The target was a bacterial GIY-YIG domain-containing protein.

Target sequence: MYFIYILQSLKDQRTYVGYTDNVERRLIQHNSGYVRSTKHRIPFKLVFTEEFEIPAEAKRRELYWKSGAGRRQLKEYFDK

Starting nanobody, numbered sequentially along the chain: EVQLLESGGGEVQPGGSLRLSCAASGFTGDLILSSWYRQAPGKQREWVSTIFSGGSIYYAESVKGRFTISRDNAKNTLYLQMSSLRAEDTAVYYCAKLYWIRPSPRTSIAEEYWGQGTLVTVKP

Modelled complex:
């Protein structure tokens, strides 16, 4: 199983989109400060996953969620 | 409705111990994880520890070896045992719980619930 995952920074309220085969391990890596691109934005909470059997599909969905259209859809999911 | 209530905060001398509790009530569907966070005055909120529904436990480096997260599923209560407390541990401590909401078989949205916090003060 492969996942795209979306985190929200509790520091700046902005999102981060990634993919992984293990969401639990990856969340802890981010929050421990081990991921260079996000270490200044910790802590994060997990807000969304999308699951795939094929890693190429997960990579395409990662690009979607990073795009303008994906950002608008994320806002609809997370705005209360 | 899910409600989280922290307790156990207070004043303590350096080197002392406290045990925080977080009692949960209401809907408790597909739990993902339970966490402790803290926020010192004028500082950003900081992750402290997480226990996943499957039992895996993780700690921030700043508390590893001094704090122990645990749970009592029968009481629906999360704990944080704090030992060897230092002035820098002074903060409001928050309990958070994360649950899955599944709008489709492949897509899961997490919903997070927070308590109001309990103050821990370690005297100078």
């Amino acid at each position: 199983m492969y996942f795209i995952y979306i985190l929200q920074s509790l520091k700046d309220q902005r999102t981060y989109v990634g993919y992984t085969d293990n969401v639990e391990r990856r969340l802890i890596q981010h929050n421990s400060g081990y991921v260079r691109s996000t270490k200044h934005r910790i802590p994060f909470k997990l807000v969304f996953t999308e699951e795939f059997e094929i890693p190429a599909e997960a990579k395409r969905r990662e690009l979607y969620w990073k795009s303008g259209a994906g950002r608008r859809q994320l806002k609809e999911y997370f705005d209360k | 409705e899910v409600q989280l209530l922290e307790s156990g905060g207070g004043e303590v001398q350096p080197g002392g111990s406290l045990r925080l509790s977080c009692a949960a009530s209401g809907f408790t569907g597909d739990l993902i994880l339970s966490s402790w966070y803290r926020q010192a005055p004028g500082k950003q909120r900081e992750w402290v520890s997480t226990i996943f529904s499957g039992g895996s436990i993780y700690y921030a480096e700043s508390v590893k070896g001094r704090f122990t997260i645990s749970r009592d599923n029968a009481k629906n209560t999360l704990y944080l045992q704090m030992s060897s407390l230092r002035a820098e541990d002074t903060a409001v401590y928050y309990c958070a719980k994360l649950y899955w909401i599944r709008p489709s078989p492949r897509t899961s949205i997490a919903e997070e619930y927070w308590g109001q916090g309990t103050l821990v003060t370690v005297k100078p």

All structures and binding effects described here came from computation, not measurement.

## Candidate 1: I109V

The I109V variant's predicted binding paralleled that of its parent, the starting nanobody. In CDR3, isoleucine had rested against target F48 and Y77, and valine reached both despite being one carbon shorter. That carbon appeared dispensable, but removing it offered no advantage, so the parent stayed.

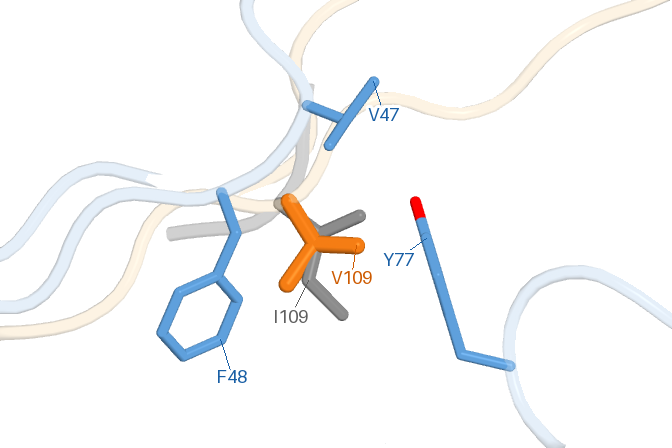
I109V with target V47, F48 and Y77, showing the old side chain in gray, the new one in orange and target residues in blue. Only one of the repeated predictions is pictured each time, with dashes for its possible hydrogen bonds; a bond that most other predictions lack is treated as absent in the text.

## Candidate 2: A110V

The A110V variant was predicted to bind far worse than the parent and was dropped. CDR3 residue A110 had sat against target V47, with a hydrogen bond joining their backbones. With valine, the nanobody could not be placed reliably. A branched side chain probably needed more room than the closely paired backbones allowed.

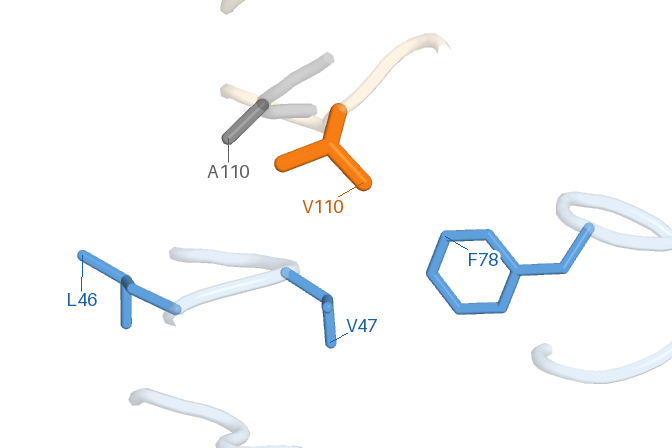
A110V with target L46, V47 and F78.

## Candidate 3: L33I

Computed for L33I: essentially unaltered binding. In CDR1, leucine had made no consistent contact with the target, whereas isoleucine lay against target K45. The added contact brought no clear benefit, and the parent kept its leucine.

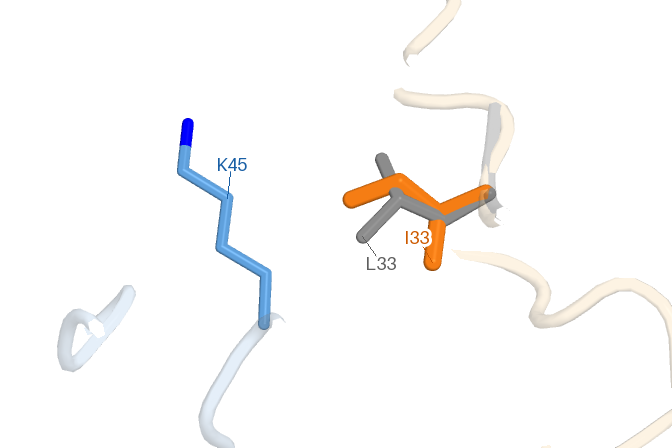
L33I beside target K45, with the old binder laid onto the new pose.

## Candidate 4: F52V

The F52V variant's modelled binding fell far below the parent's. F52, in the binder's CDR2, had only grazed target L27, yet valine left no dependable binding pose. So faint a contact did not explain the loss, though the ring may have supported neighbouring binder residues. Phenylalanine stayed.

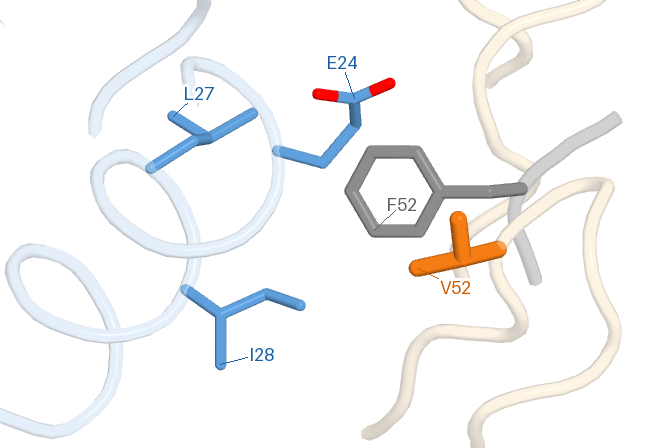
F52V with target E24, L27 and I28.

## Candidate 5: D30S+G54Y+I101F+R102K

The D30S+G54Y+I101F+R102K variant was expected to bind better, and it became the parent. In CDR2, Y54 brushed target L27 and N31, where glycine had made no lasting contact. Binder positions 30 in CDR1 and 101 and 102 in CDR3 had no steady target partner before or after. The contacts explained little, and no single swap could be credited.

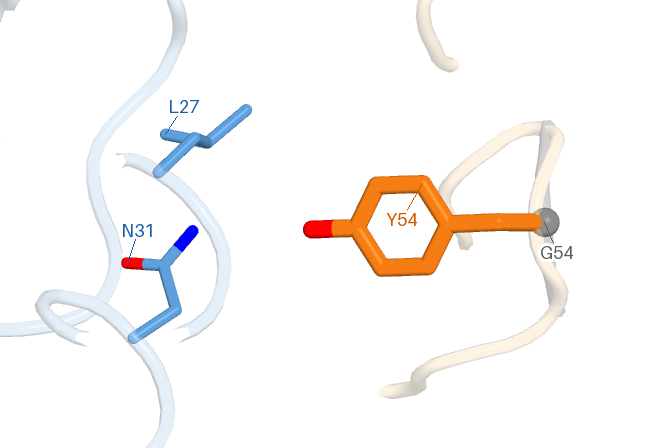
G54Y near target L27 and N31, with the old binder laid onto the new pose.

## Candidate 6: Y54V+P103V

Computed for Y54V+P103V: tighter binding than the parent's. Valine at binder position 54 gave up the tyrosine's light touch on target L27 and N31, while CDR3 position 103 had no regular target contact as either proline or valine. The contacts did not account for the gain, which might have reflected altered loop shape. Both swaps were carried forward.

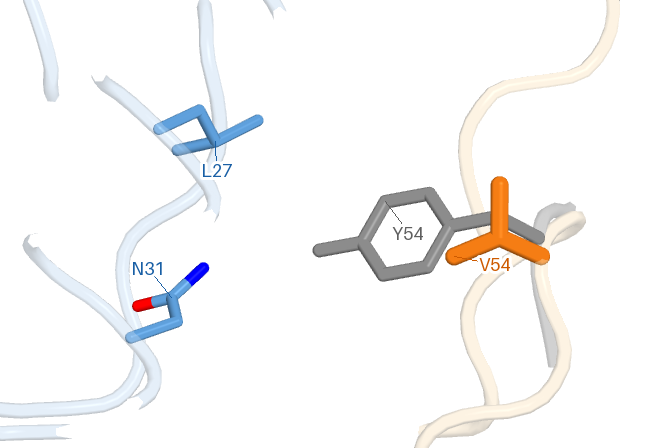
Y54V with target L27 and N31.

## Candidate 7: Y58R

The Y58R variant greatly underperformed the parent in predicted binding and was set aside. In CDR2, Y58 had hydrogen-bonded to the backbone of target N31 and leaned on target P43. Arginine yielded no convincing complex. Although it can donate hydrogen bonds, its flexible, charged chain was probably a poor substitute for a flat ring against proline.

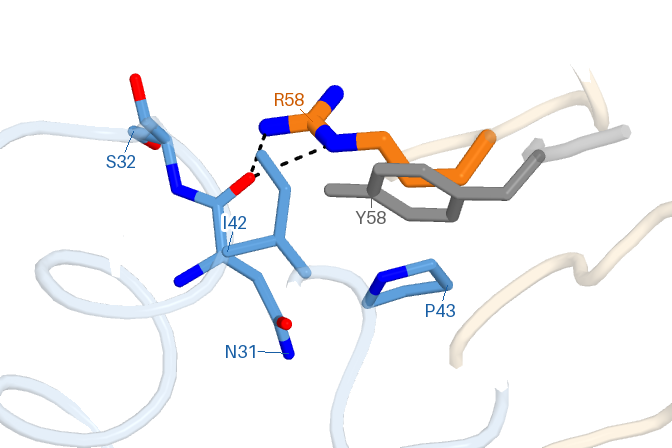
Y58R with target N31, S32, I42 and P43.

## Candidate 8: Y58H

The Y58H variant bound far worse than the parent in the prediction. Histidine lay against target N31 and P43 but lacked the hydrogen bond to the N31 backbone. This suggested that a ring alone was insufficient and that tyrosine's size and hydroxyl reach mattered. Y58 was retained.

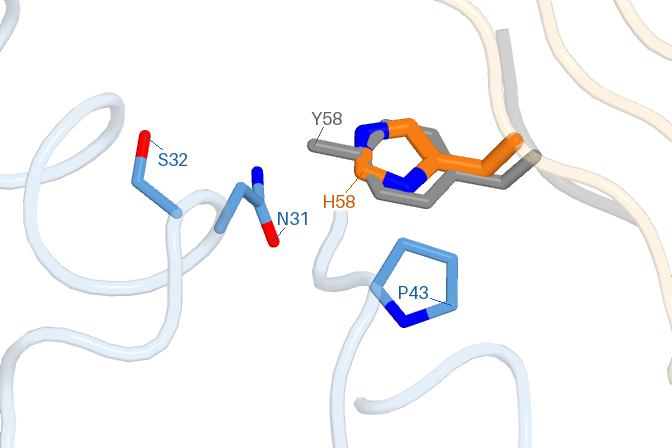
Y58H with target N31, S32 and P43.

## Candidate 9: P105G

Computed for P105G: weaker binding, so the parent stood. Proline and glycine at this CDR3 position both just skimmed target E51, leaving the decline unexplained by contacts. Glycine may have loosened the loop just ahead of the segment that paired with the target's strand.

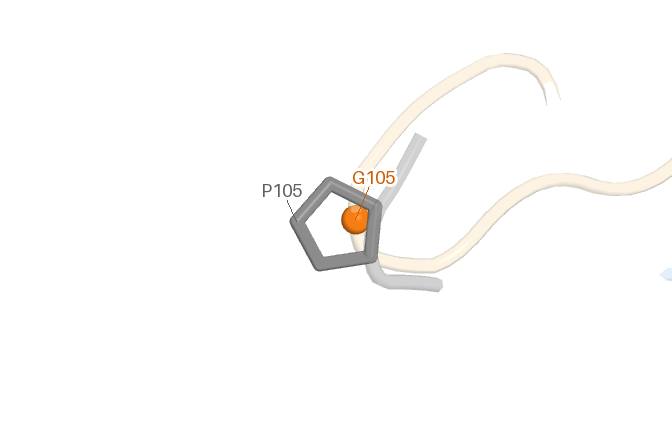
P105G, with no target residue close enough to be drawn.

## Candidate 10: T50F

The T50F variant's computed binding trailed the parent's by a wide margin. The small CDR2 threonine had nestled against target L10, and with phenylalanine no reliable pose emerged. Although a hydrophobic ring can suit a leucine partner, this site probably had too little space for one. The swap was discarded.

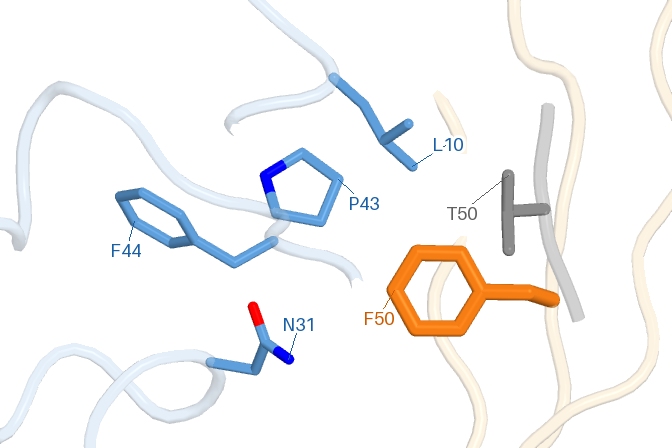
T50F with target L10, N31, P43 and F44.

## Candidate 11: L33G+Y58V+R106H+I109L

The L33G+Y58V+R106H+I109L variant was predicted to bind much worse and was not kept. In the parent, binder L33 by now touched target K45, Y58 engaged target N31 and P43, R106 paired backbones with target E51, and I109 met target F48. The variant's placement was uncertain. Losing Y58 was a plausible cause given the single swaps there, but the four effects could not be separated.

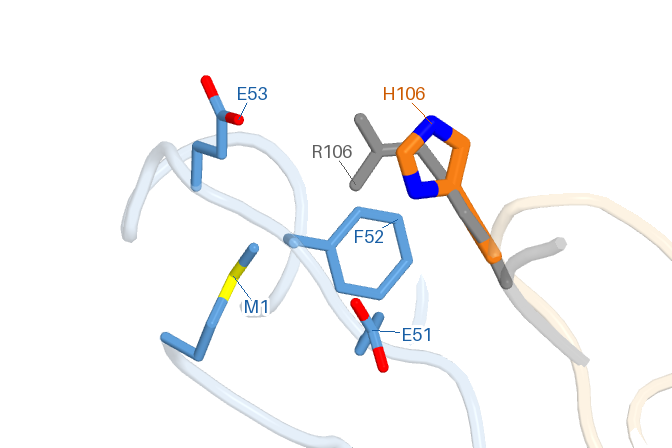
R106H with target M1, E51, F52 and E53.

## Candidate 12: T50M+Y58T+L98W+A110I

Computed for T50M+Y58T+L98W+A110I: far weaker binding, with no trustworthy pose. Binder T50 had contacted target L10, and L98 in CDR3 had lain against target K45. The backbone of binder A110 had hydrogen-bonded to target V47 and Y77. Enlarging all three may have crowded the interface, while Y58T removed the ring beside target P43. The parent was unchanged.

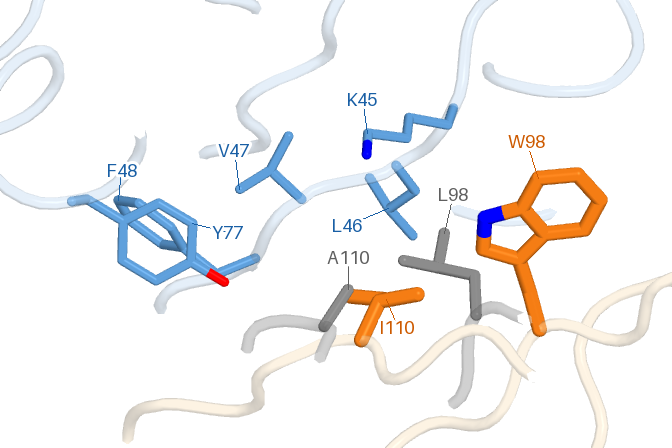
A110I and L98W with target K45, L46, V47, F48 and Y77.

## Candidate 13: Y58T+L98W+R106Y+S108N

In modelled binding, the Y58T+L98W+R106Y+S108N variant ranked far beneath the parent and was dropped. Binder R106 and S108 had formed backbone hydrogen bonds with target E51 and T49, respectively. Such bonds can survive a change of side chain, but no arrangement was certain enough to tell. Disturbing the contacts of Y58 with target N31 and P43, or of L98 with target K45, could also have contributed.

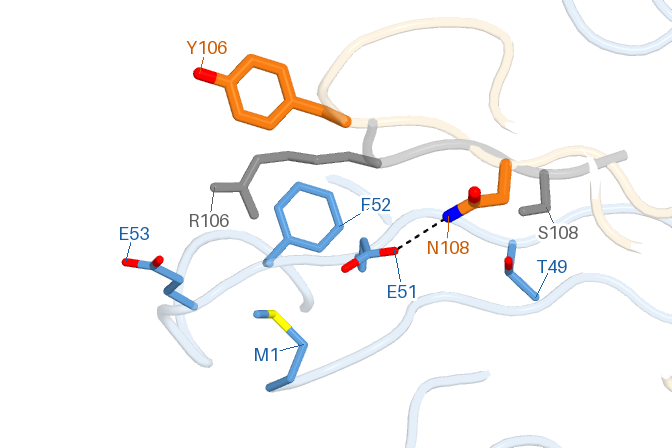
R106Y and S108N with target M1, T49, E51, F52 and E53.

## Candidate 14: W100V+S108E

The W100V+S108E variant was expected to bind far worse than the parent. In CDR3, W100 had spread across target L46, V47, F48 and T49, whereas valine scarcely reached L46. Binder E108 preserved serine's backbone hydrogen bond with target T49. Lost tryptophan packing seemed the likelier cause, although a cost from the new negative charge could not be excluded. Neither swap was kept.

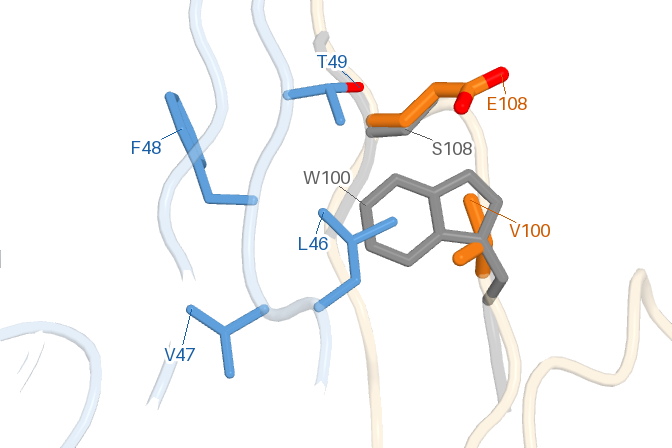
W100V and S108E with target L46, V47, F48 and T49.

## Candidate 15: T50V+Y58D+R106Y+S108I

Computed for T50V+Y58D+R106Y+S108I: much weaker binding, leaving the parent in place. The swaps altered the CDR2 residues facing target L10, N31 and P43, and the CDR3 residues paired with target E51 and T49. No well-defined complex resulted. Aspartate probably could not replace the ring and reach of Y58, but its share of the loss was unknown.

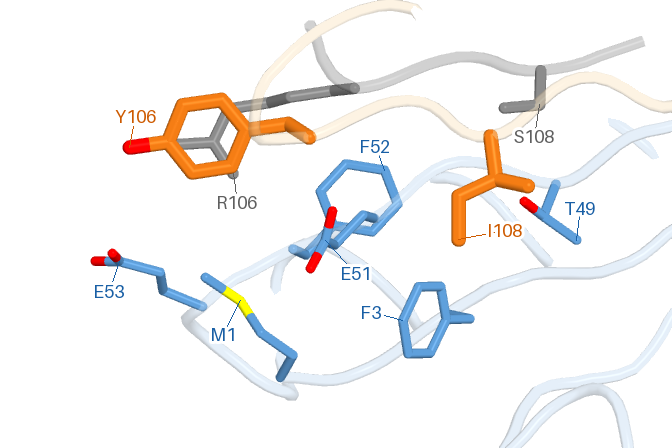
R106Y and S108I with target M1, F3, T49, E51, F52 and E53.

## Candidate 16: I32L

The I32L variant outperformed the parent in predicted binding and replaced it. Both isomers at this CDR1 position made only glancing contact with target L46. Elsewhere, binder F52 gained packing against target P43. The differently branched leucine may therefore have acted indirectly, letting the neighbouring CDR2 settle against the target.

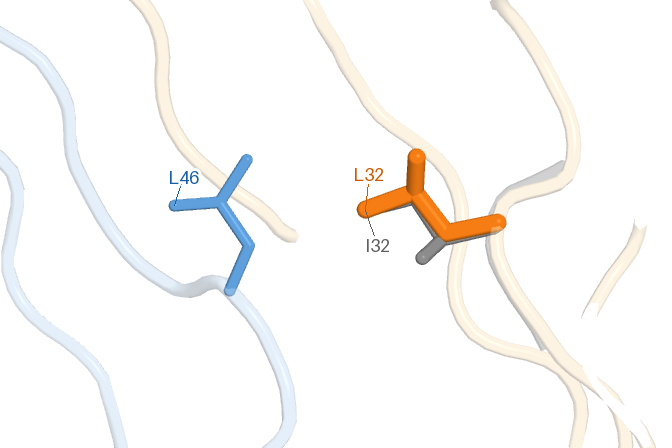
I32L beside target L46.

## The resulting design

Candidate 16 was the best overall, with far better predicted binding than the starting nanobody and a confidently modelled interface. Relative to the start, it carried D30S+I32L+G54V+I101F+R102K+P103V.

Final sequence: EVQLLESGGGEVQPGGSLRLSCAASGFTGSLLLSSWYRQAPGKQREWVSTIFSVGSIYYAESVKGRFTISRDNAKNTLYLQMSSLRAEDTAVYYCAKLYWFKVSPRTSIAEEYWGQGTLVTVKP

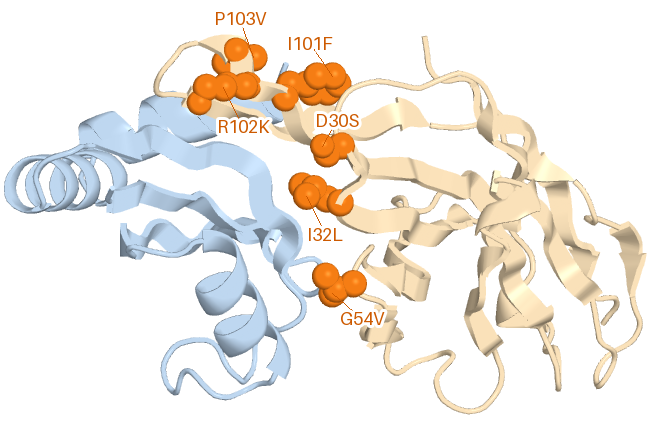
The whole final complex, with the target in pale blue, the binder in pale orange and side chains that differ from the start as orange spheres.

## What this target wants from a binder

The predictions favored a CDR3 running alongside the target's strand, with binder R106, S108 and A110 pairing backbones with target E51, T49 and V47. Position 110 appeared to need a small side chain, and position 100 a broad aromatic one covering target L46 to T49. Binder T107 and I109 rested on target F48, with valine tolerated at 109. Target K45 was met by binder L33 and L98 and by a salt bridge from E112, a combination suited to lysine's hydrocarbon stem and charged tip.

At the patch formed by target L10, N31 and P43, the favored binder presented framework W47, a compact threonine at 50, phenylalanine at 52 and tyrosine at 58, which supplied both ring packing and a hydrogen bond.

The predictions argued against added bulk at binder positions 50 and 110, replacing Y58, shrinking F52 and putting glycine at 105. Shrinking W100 also looked costly, though it was never tried alone. Predicted gains came from swaps at loop positions with little or no direct target contact, made while the main contact residues stayed intact.